The binder covers a mostly helical surface on the pentacotripeptide-repeat region of a PRORP domain-containing protein from Brassica. Hydrophobic side chains lie there among arginines and glutamates, with short loops alongside. Every effect on binding described here, like every structure, was computed rather than measured.

Target sequence: MKNQGSGPNVYAYNALMSGMVKAGIINEAKTLLRKMEENGCSPDVNSHNIILNGFARTGALRRAIEMFEAMKRSGVIKRSGVIKPDGVTYNTLFGCFAHAGMFEEAARMMGEMEDKGFCV

Starting binder, a nanobody: DVQLVESGGGLVQPGGSLRLSCAASGDTIRGYVMGWYRQAPGKQRELVATILPNGGPYYADSVKGRFTISRDNAKNTVYLQMNSLRPEDTAVYYCNAFRGSSSSGISDYWGQGTLVTVSS

The predicted pose of the binder on its target:
Amino acid sequence: MKNQGSGPNVYAYNALMSGMVKAGIINEAKTLLRKMEENGCSPDVNSHNIILNGFARTGALRRAIEMFEAMKRSGVIKRSGVIKPDGVTYNTLFGCFAHAGMFEEAARMMGEMEDKGFCV
Amino acid sequence: DVQLVESGGGLVQPGGSLRLSCAASGDTIRGYVMGWYRQAPGKQRELVATILPNGGPYYADSVKGRFTISRDNAKNTVYLQMNSLRPEDTAVYYCNAFRGSSSSGISDYWGQGTLVTVSS
């Protein structure tokens, strides 16, 4: 089913955020993520993964880690729903840790992926 | 635990340069994302620069092109070379050592700070 409203849908917002991340304006993309809910369009896990990947690939690893930990602690109380890390989230951080030379963290990430059943 | 001690702060005229040092003890910095943050009076602490274990740097837009972060793992020390200083760079500068994203959480250590004053 295509978007039935007059405003952008999740796919349109995600495309814009992805473009902003590629242009190096990641903080603005994160602001747009918050505005999605204000505009009646609930972010999905892909919306969050786009921003996470932006932080991870630019070397803002602290921000990526903080965002990941917040995603893990998201509660069911929030009106925007529960956004939990998925296989894409874990693979992004695993690759980021390995590239950065943080091999203990990469190994722990792999263990969490296995525990949650994301590995094939 | 990691103990961090900053040095090299002082009074400098606009357009001048300073080099900050952050000496670490208690553990090696090899596996840590090292960083410099600053806090001006009445402002929140903000990121200045980070450097990954593999040496990849990240800079806030306000300092890009003027500041250079580096690390010397053998000396267990991180540096911030600050060039073309402006009055708005006046702040207490804090060294940070950050790692983790596992079930055991985050390790996040801070120094006591060193004052940089840029004034004519």

Numbering is sequential along each chain, not by an antibody scheme. At the start, binder V33 in CDR1 and P53 in CDR2 rested on target M102. Binder L52, N54 and Y58, also in CDR2, met the target around G59 to L61 and H99 to A100. In CDR3, N96, F98 and D108 gathered around target R62, while R99 formed salt bridges with target E104 and E105. This design served as the first lead.

## Candidate 1: R99W+S101Q

R99W+S101Q was predicted to bind worse than the starting design. No reliable pose emerged for this CDR3 variant. Binder S101 had only grazed target E69 and E105, but R99 had paired with E104 and E105. Tryptophan cannot replace that positive charge, a plausible cause of the loss.

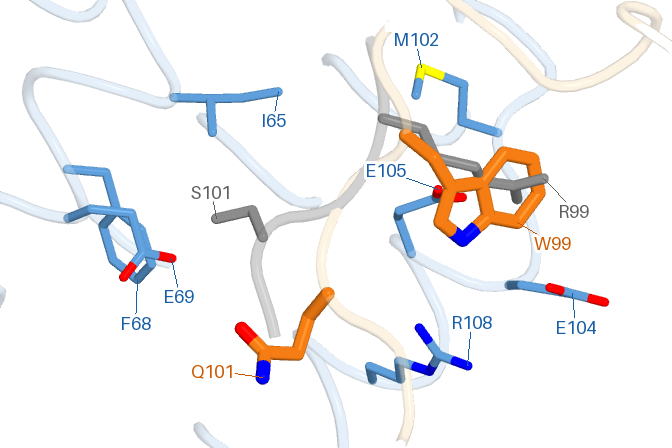
R99W+S101Q overlaid on the earlier pose near target E69, E104 and E105, with old side chains gray, new ones orange and target residues blue. In every panel, a dashed line is a polar contact in that particular model; the text counts only contacts that most of the models share.

## Candidate 2: G100P+S104R

G100P+S104R came out ahead in the prediction and became the current lead. In CDR3, G100 had hardly reached target E105, whereas proline settled against I65, F97 and M102. Binder position 104 made no lasting contact before or after. Proline's nonpolar ring and stiffer backbone offer the likelier explanation, although neither substitution was tested alone.

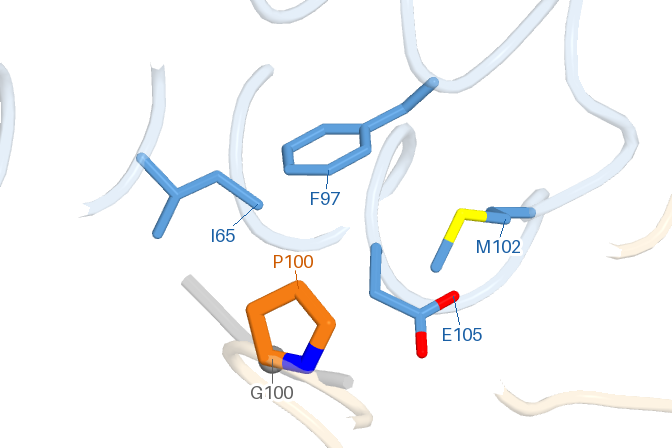
G100P beside target I65, F97, M102 and E105.

## Candidate 3: S101Q+S103E

S101Q+S103E was strongly disfavored by the calculation. In the current lead, binder S101 lay against target R108 and hydrogen-bonded to it through the backbone, while S103 skimmed E104 and R108. The variant could not be placed with confidence, leaving the cause unclear.

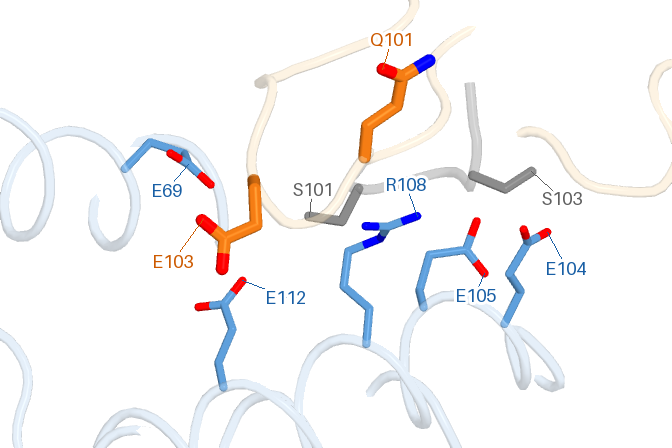
S101Q+S103E superimposed on the earlier pose near target E104, E105 and R108.

## Candidate 4: Y58D+S101F

Y58D+S101F left predicted binding about the same and was not kept. Binder Y58 had covered target T58, G59 and A60; aspartate retained A60 and formed a salt bridge with R63. Binder F101 lost serine's backbone hydrogen bond but spread across target F97, E105, R108 and M109. The gains and losses may have canceled.

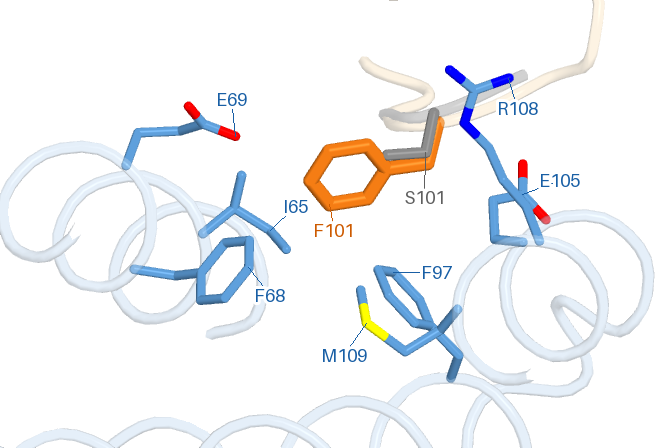
S101F among target residues including F97, E105, R108 and M109.

## Candidate 5: Y58Q+S103R

Y58Q+S103R came out level in the prediction, so the current lead stayed. Binder Q58 touched only G59 of the target residues tyrosine had covered, and R103 found no steady partner. Elsewhere, binder F98, P100 and I106 gained contact with target L61, E105 and I65, respectively, while binder L52 left L61.

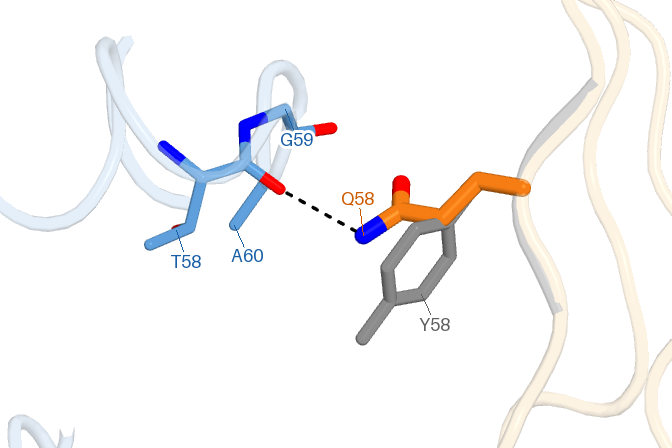
Y58Q near target T58, G59 and A60, with the old binder overlaid on the new pose.

## Candidate 6: V33I+F98Y

V33I+F98Y was predicted to bind better, and both substitutions were carried forward. In CDR1, isoleucine kept valine's contact with target M102 and also reached L61, suggesting that its extra carbon filled hydrophobic space. In CDR3, Y98 still lay against target R62 but lacked phenylalanine's contact with I65 in this model. Their separate contributions remained unknown.

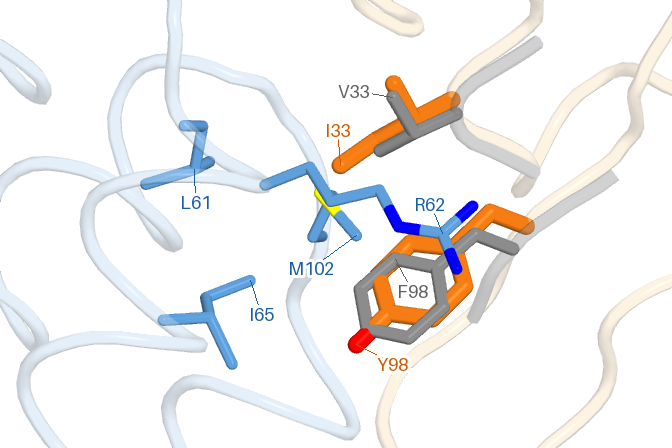
V33I+F98Y with target L61, R62, I65 and M102.

## Candidate 7: T50W+Y98H

T50W+Y98H fell far behind the current lead in the prediction. No dependable complex was obtained. Binder T50, in CDR2, had just brushed target G59, where a bulky tryptophan might not fit. Histidine would also offer target R62 a smaller ring than binder Y98 had.

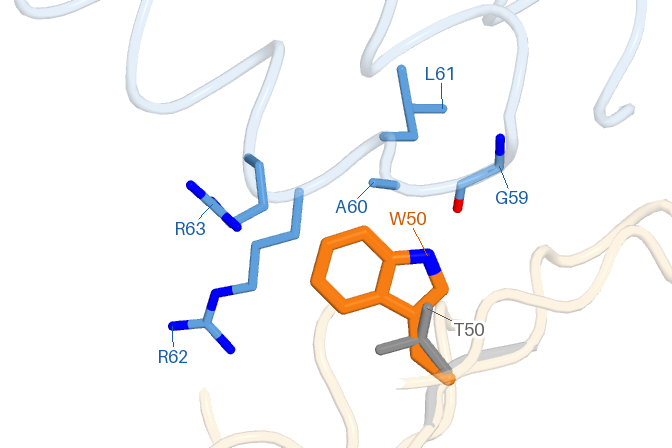
T50W placed on the earlier pose beside target G59 through R63.

## Candidate 8: N54Y+P100V

N54Y+P100V was expected to hurt binding badly. Binder N54 had hydrogen-bonded to the backbone of target H99 and A100, and P100 had nestled against I65, F97, M102 and E105. The new pose was uncertain, but losing both a compact polar side chain and proline's rigidity could have unsettled CDR2 and CDR3 together.

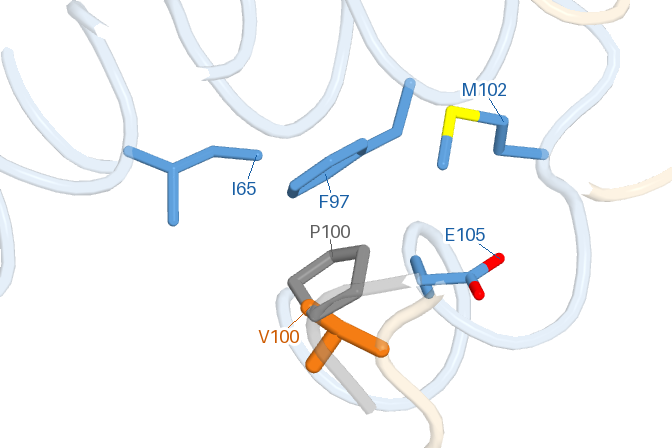
P100V overlaid on the earlier pose among target I65, F97, M102 and E105.

## Candidate 9: L52Y+S101F

L52Y+S101F was disfavored by the calculation. Binder Y52 kept leucine's contacts with target L61 and A100 and added hydrogen bonds to the backbone of G59 and L61. Where binder S101 now only grazed target R108, phenylalanine reached I65, F68, E69, F97, E105, R108 and M109. These richer contacts did not explain the decline.

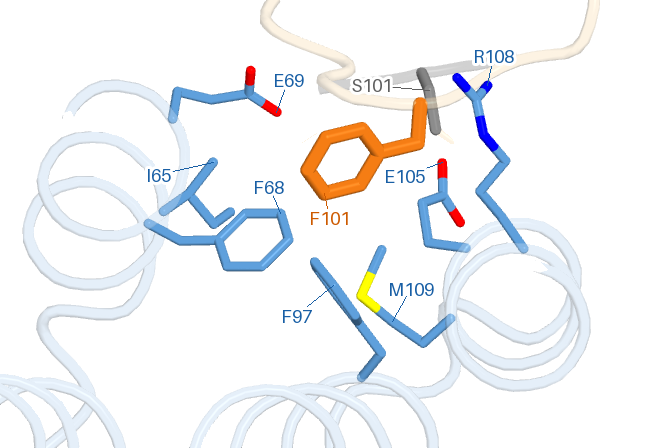
S101F facing target residues including I65, F68, F97 and M109.

## Candidate 10: Y98Q+S103K

Y98Q+S103K was predicted to bind far worse, and its placement was unresolved. Binder Y98 had leaned on target R62, whereas S103 had no stable contact to lose. Aromatic rings pair well with arginine's flat, charged end, so removing the ring was a reasonable suspect, though the lysine could also have mattered.

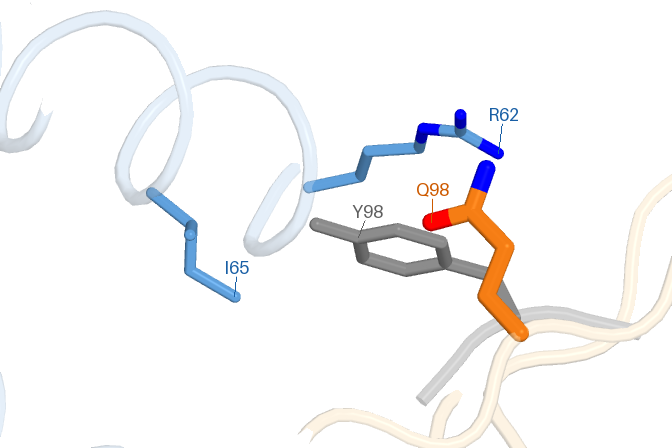
Y98Q superimposed on the earlier pose near target R62 and I65.

## Candidate 11: P53L+Y58M

The calculation strongly disfavored P53L+Y58M and found no convincing pose. In CDR2, P53 had rested on target M102 and Y58 on T58, G59 and A60. Other replacements of Y58 had appeared in neutral candidates, which pointed tentatively to the loss of proline and the loop shape it imposes.

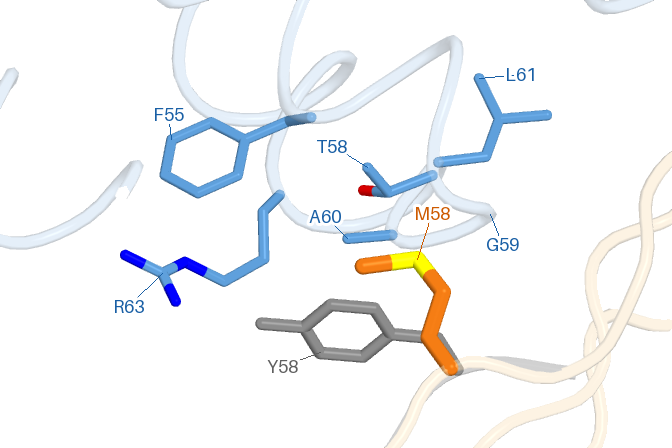
Y58M set on the earlier pose near target T58, G59, A60 and R63.

## Candidate 12: P53T+N54F

P53T+N54F came out behind in the prediction. Binder T53 lost proline's contact with target M102 and scarcely reached A100. Binder F54 lay against target A100 and G101 without asparagine's hydrogen bonds. A new contact between binder I33 and target R62 apparently did not make up for these losses.

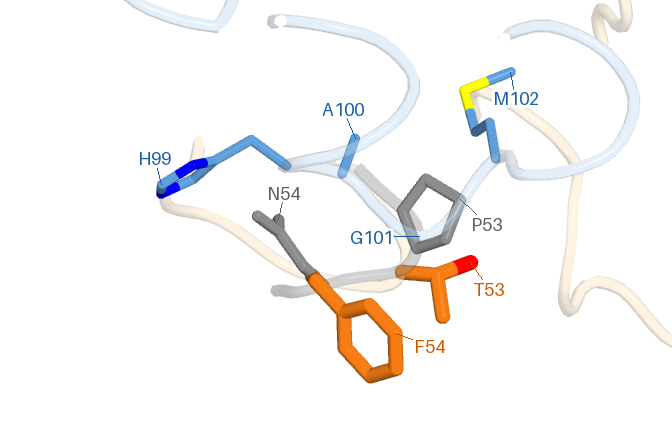
P53T+N54F beside target H99, A100, G101 and M102.

## Candidate 13: N54L+D108W

N54L+D108W was expected to hurt binding severely. The variant had no trustworthy pose. Leucine's side chain cannot hydrogen-bond to the backbone of target H99 as binder N54 had, and tryptophan cannot reproduce the salt bridge from binder D108 to target R62. Lost polar pairing or added bulk could have been responsible.

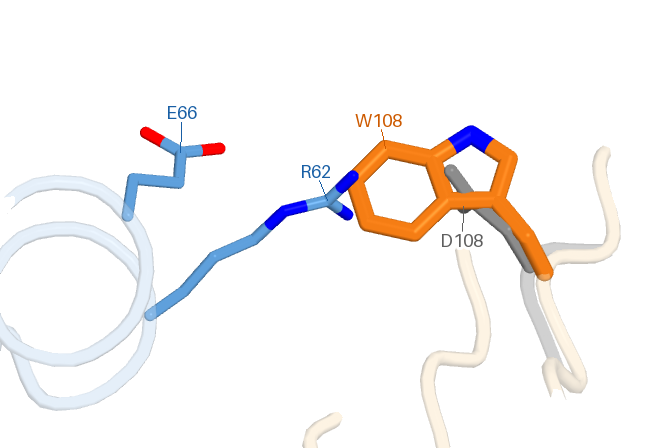
D108W overlaid on the earlier pose near target R62 and E66.

## Candidate 14: T50E+Y58S

T50E+Y58S made little difference to predicted binding and was set aside. Where binder T50 had skimmed target G59, glutamate reached A60 and hydrogen-bonded to the backbone of L61. Binder S58 kept only G59 of tyrosine's target contacts. One CDR2 position may have recovered what the other gave up.

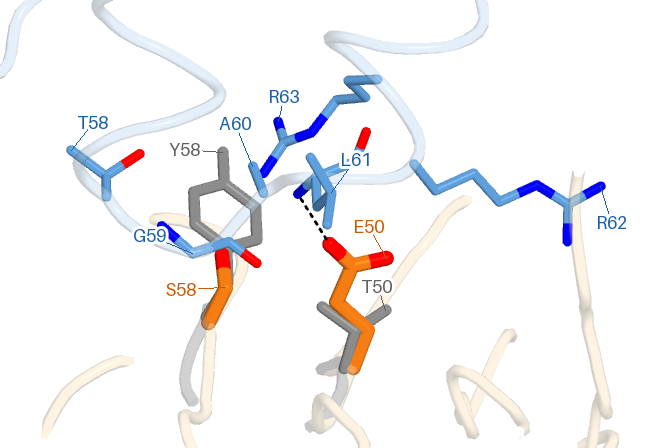
T50E+Y58S along target T58 through R63.

## Candidate 15: L52I+P53F

L52I+P53F finished far behind in the prediction. Binder I52 retained target A100 but lost L61, while F53 lost M102 and only brushed A100. Both replacements were hydrophobic, suggesting that this part of CDR2 depended on shape as well as nonpolar character.

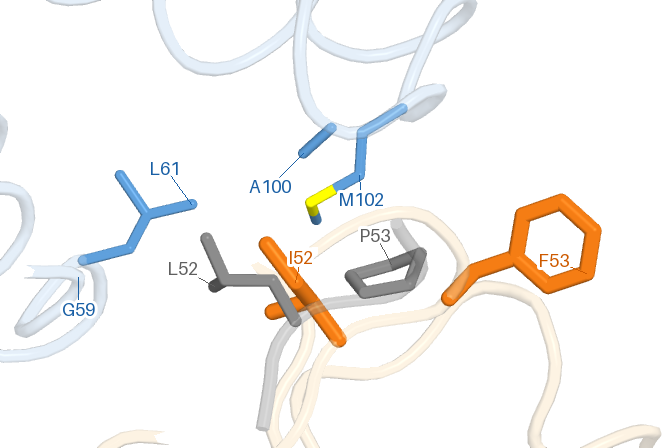
L52I+P53F with target G59, L61, A100 and M102.

## Candidate 16: S101W+S102A

S101W+S102A was favored by the calculation and became the current lead. Binder S101 had hardly touched target R108; tryptophan lay against I65, F68, E69, F97, R108 and M109, with a hydrogen bond to E69 and a backbone hydrogen bond to R108. Binder position 102 still only grazed target E104 and R108, and binder P100 lost contact with M102.

Tryptophan combines a broad ring system with a hydrogen-bond donor that phenylalanine lacks. That may explain why the S101F candidates brought no gain, although their accompanying substitutions differed.

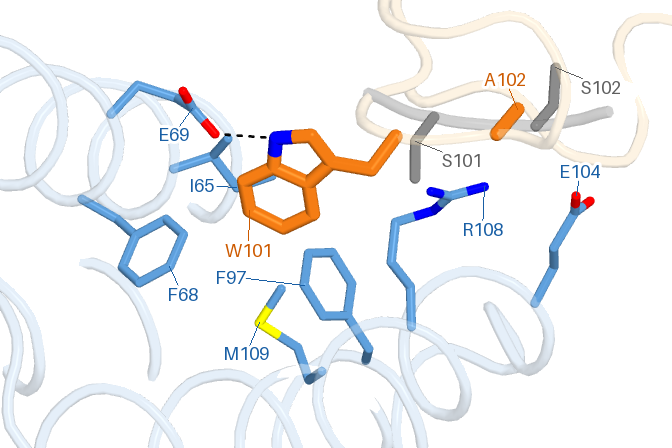
S101W+S102A among target I65, F68, E69, F97, E104, R108 and M109.

## Candidate 17: Y98R+S103D

Y98R+S103D was predicted to bind much worse and could not be positioned reliably. Binder Y98 had contacted target R62 and I65, while S103 had skimmed E104. The substitutions could have brought like charges together twice: arginine near R62 and aspartate near E104.

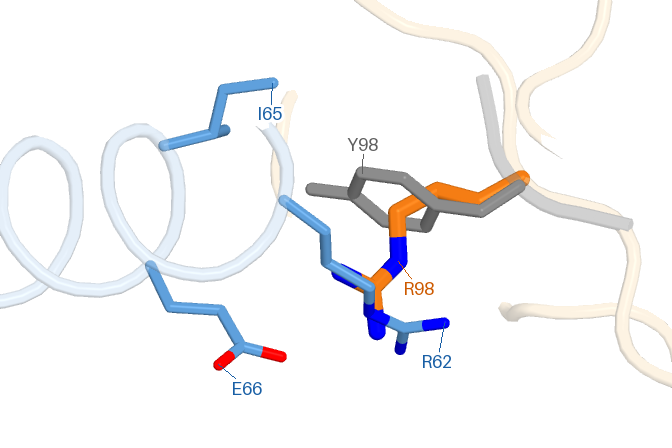
Y98R placed on the earlier pose near target R62, I65 and E66.

## Candidate 18: L52N+Y58D

L52N+Y58D roughly tied with the current lead in the prediction and was not adopted. Binder N52 kept target L61, lost A100 and hydrogen-bonded to the backbone of G59. Binder D58 kept target A60 but traded T58 and G59 for a salt bridge with R63.

Elsewhere, binder Y37 and T50 engaged target R62, and the backbone of binder Y59 bonded to R63, while binder N54 lost its hydrogen bonds and D108 its salt bridge. One polar network seemed to compensate for another.

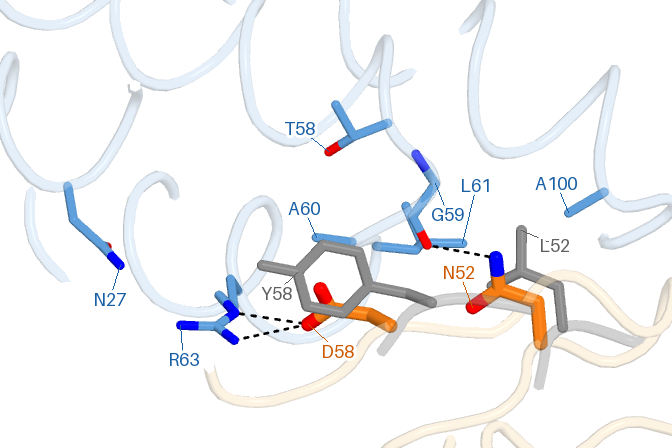
L52N+Y58D near target T58, G59, A60, L61, R63 and A100.

## The resulting design

Candidate 16 was the best overall, carrying V33I+F98Y+G100P+S101W+S102A+S104R. It was predicted to bind far better than the starting design, with moderate confidence in the modelled interface.

Final sequence: DVQLVESGGGLVQPGGSLRLSCAASGDTIRGYIMGWYRQAPGKQRELVATILPNGGPYYADSVKGRFTISRDNAKNTVYLQMNSLRPEDTAVYYCNAYRPWASRGISDYWGQGTLVTVSS

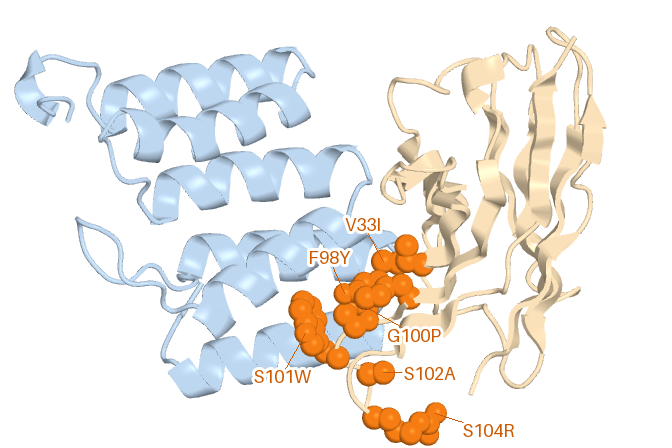
The whole final complex, with the target pale blue, the binder pale orange and side chains that differ from the start as orange spheres.

## What this target wants

In CDR3, the predictions favor proline at binder position 100, against target I65 and F97, followed by tryptophan at 101 to cover the neighboring hydrophobic surface and bond to E69. Around target R62, they favor tyrosine or phenylalanine at binder position 98, supported by polar N96 and acidic D108. Binder R99 supplies the positive charge opposite target E104 and E105. Binder A102 and R104 came along without a clear interface role.

In CDR1 and CDR2, the favored arrangement sets nonpolar I33, L52 and P53 against target L61, A100 and M102, with binder N54 bonding to the target backbone. Binder position 58 appeared more forgiving, accepting aspartate, glutamine or serine in neutral candidates.

The predictions argue against replacing binder P53, putting large hydrophobic residues at 54, or using histidine, glutamine or arginine at 98. Because substitutions always came in pairs, these preferences are inferences from recurring patterns, with no single residue's effect isolated.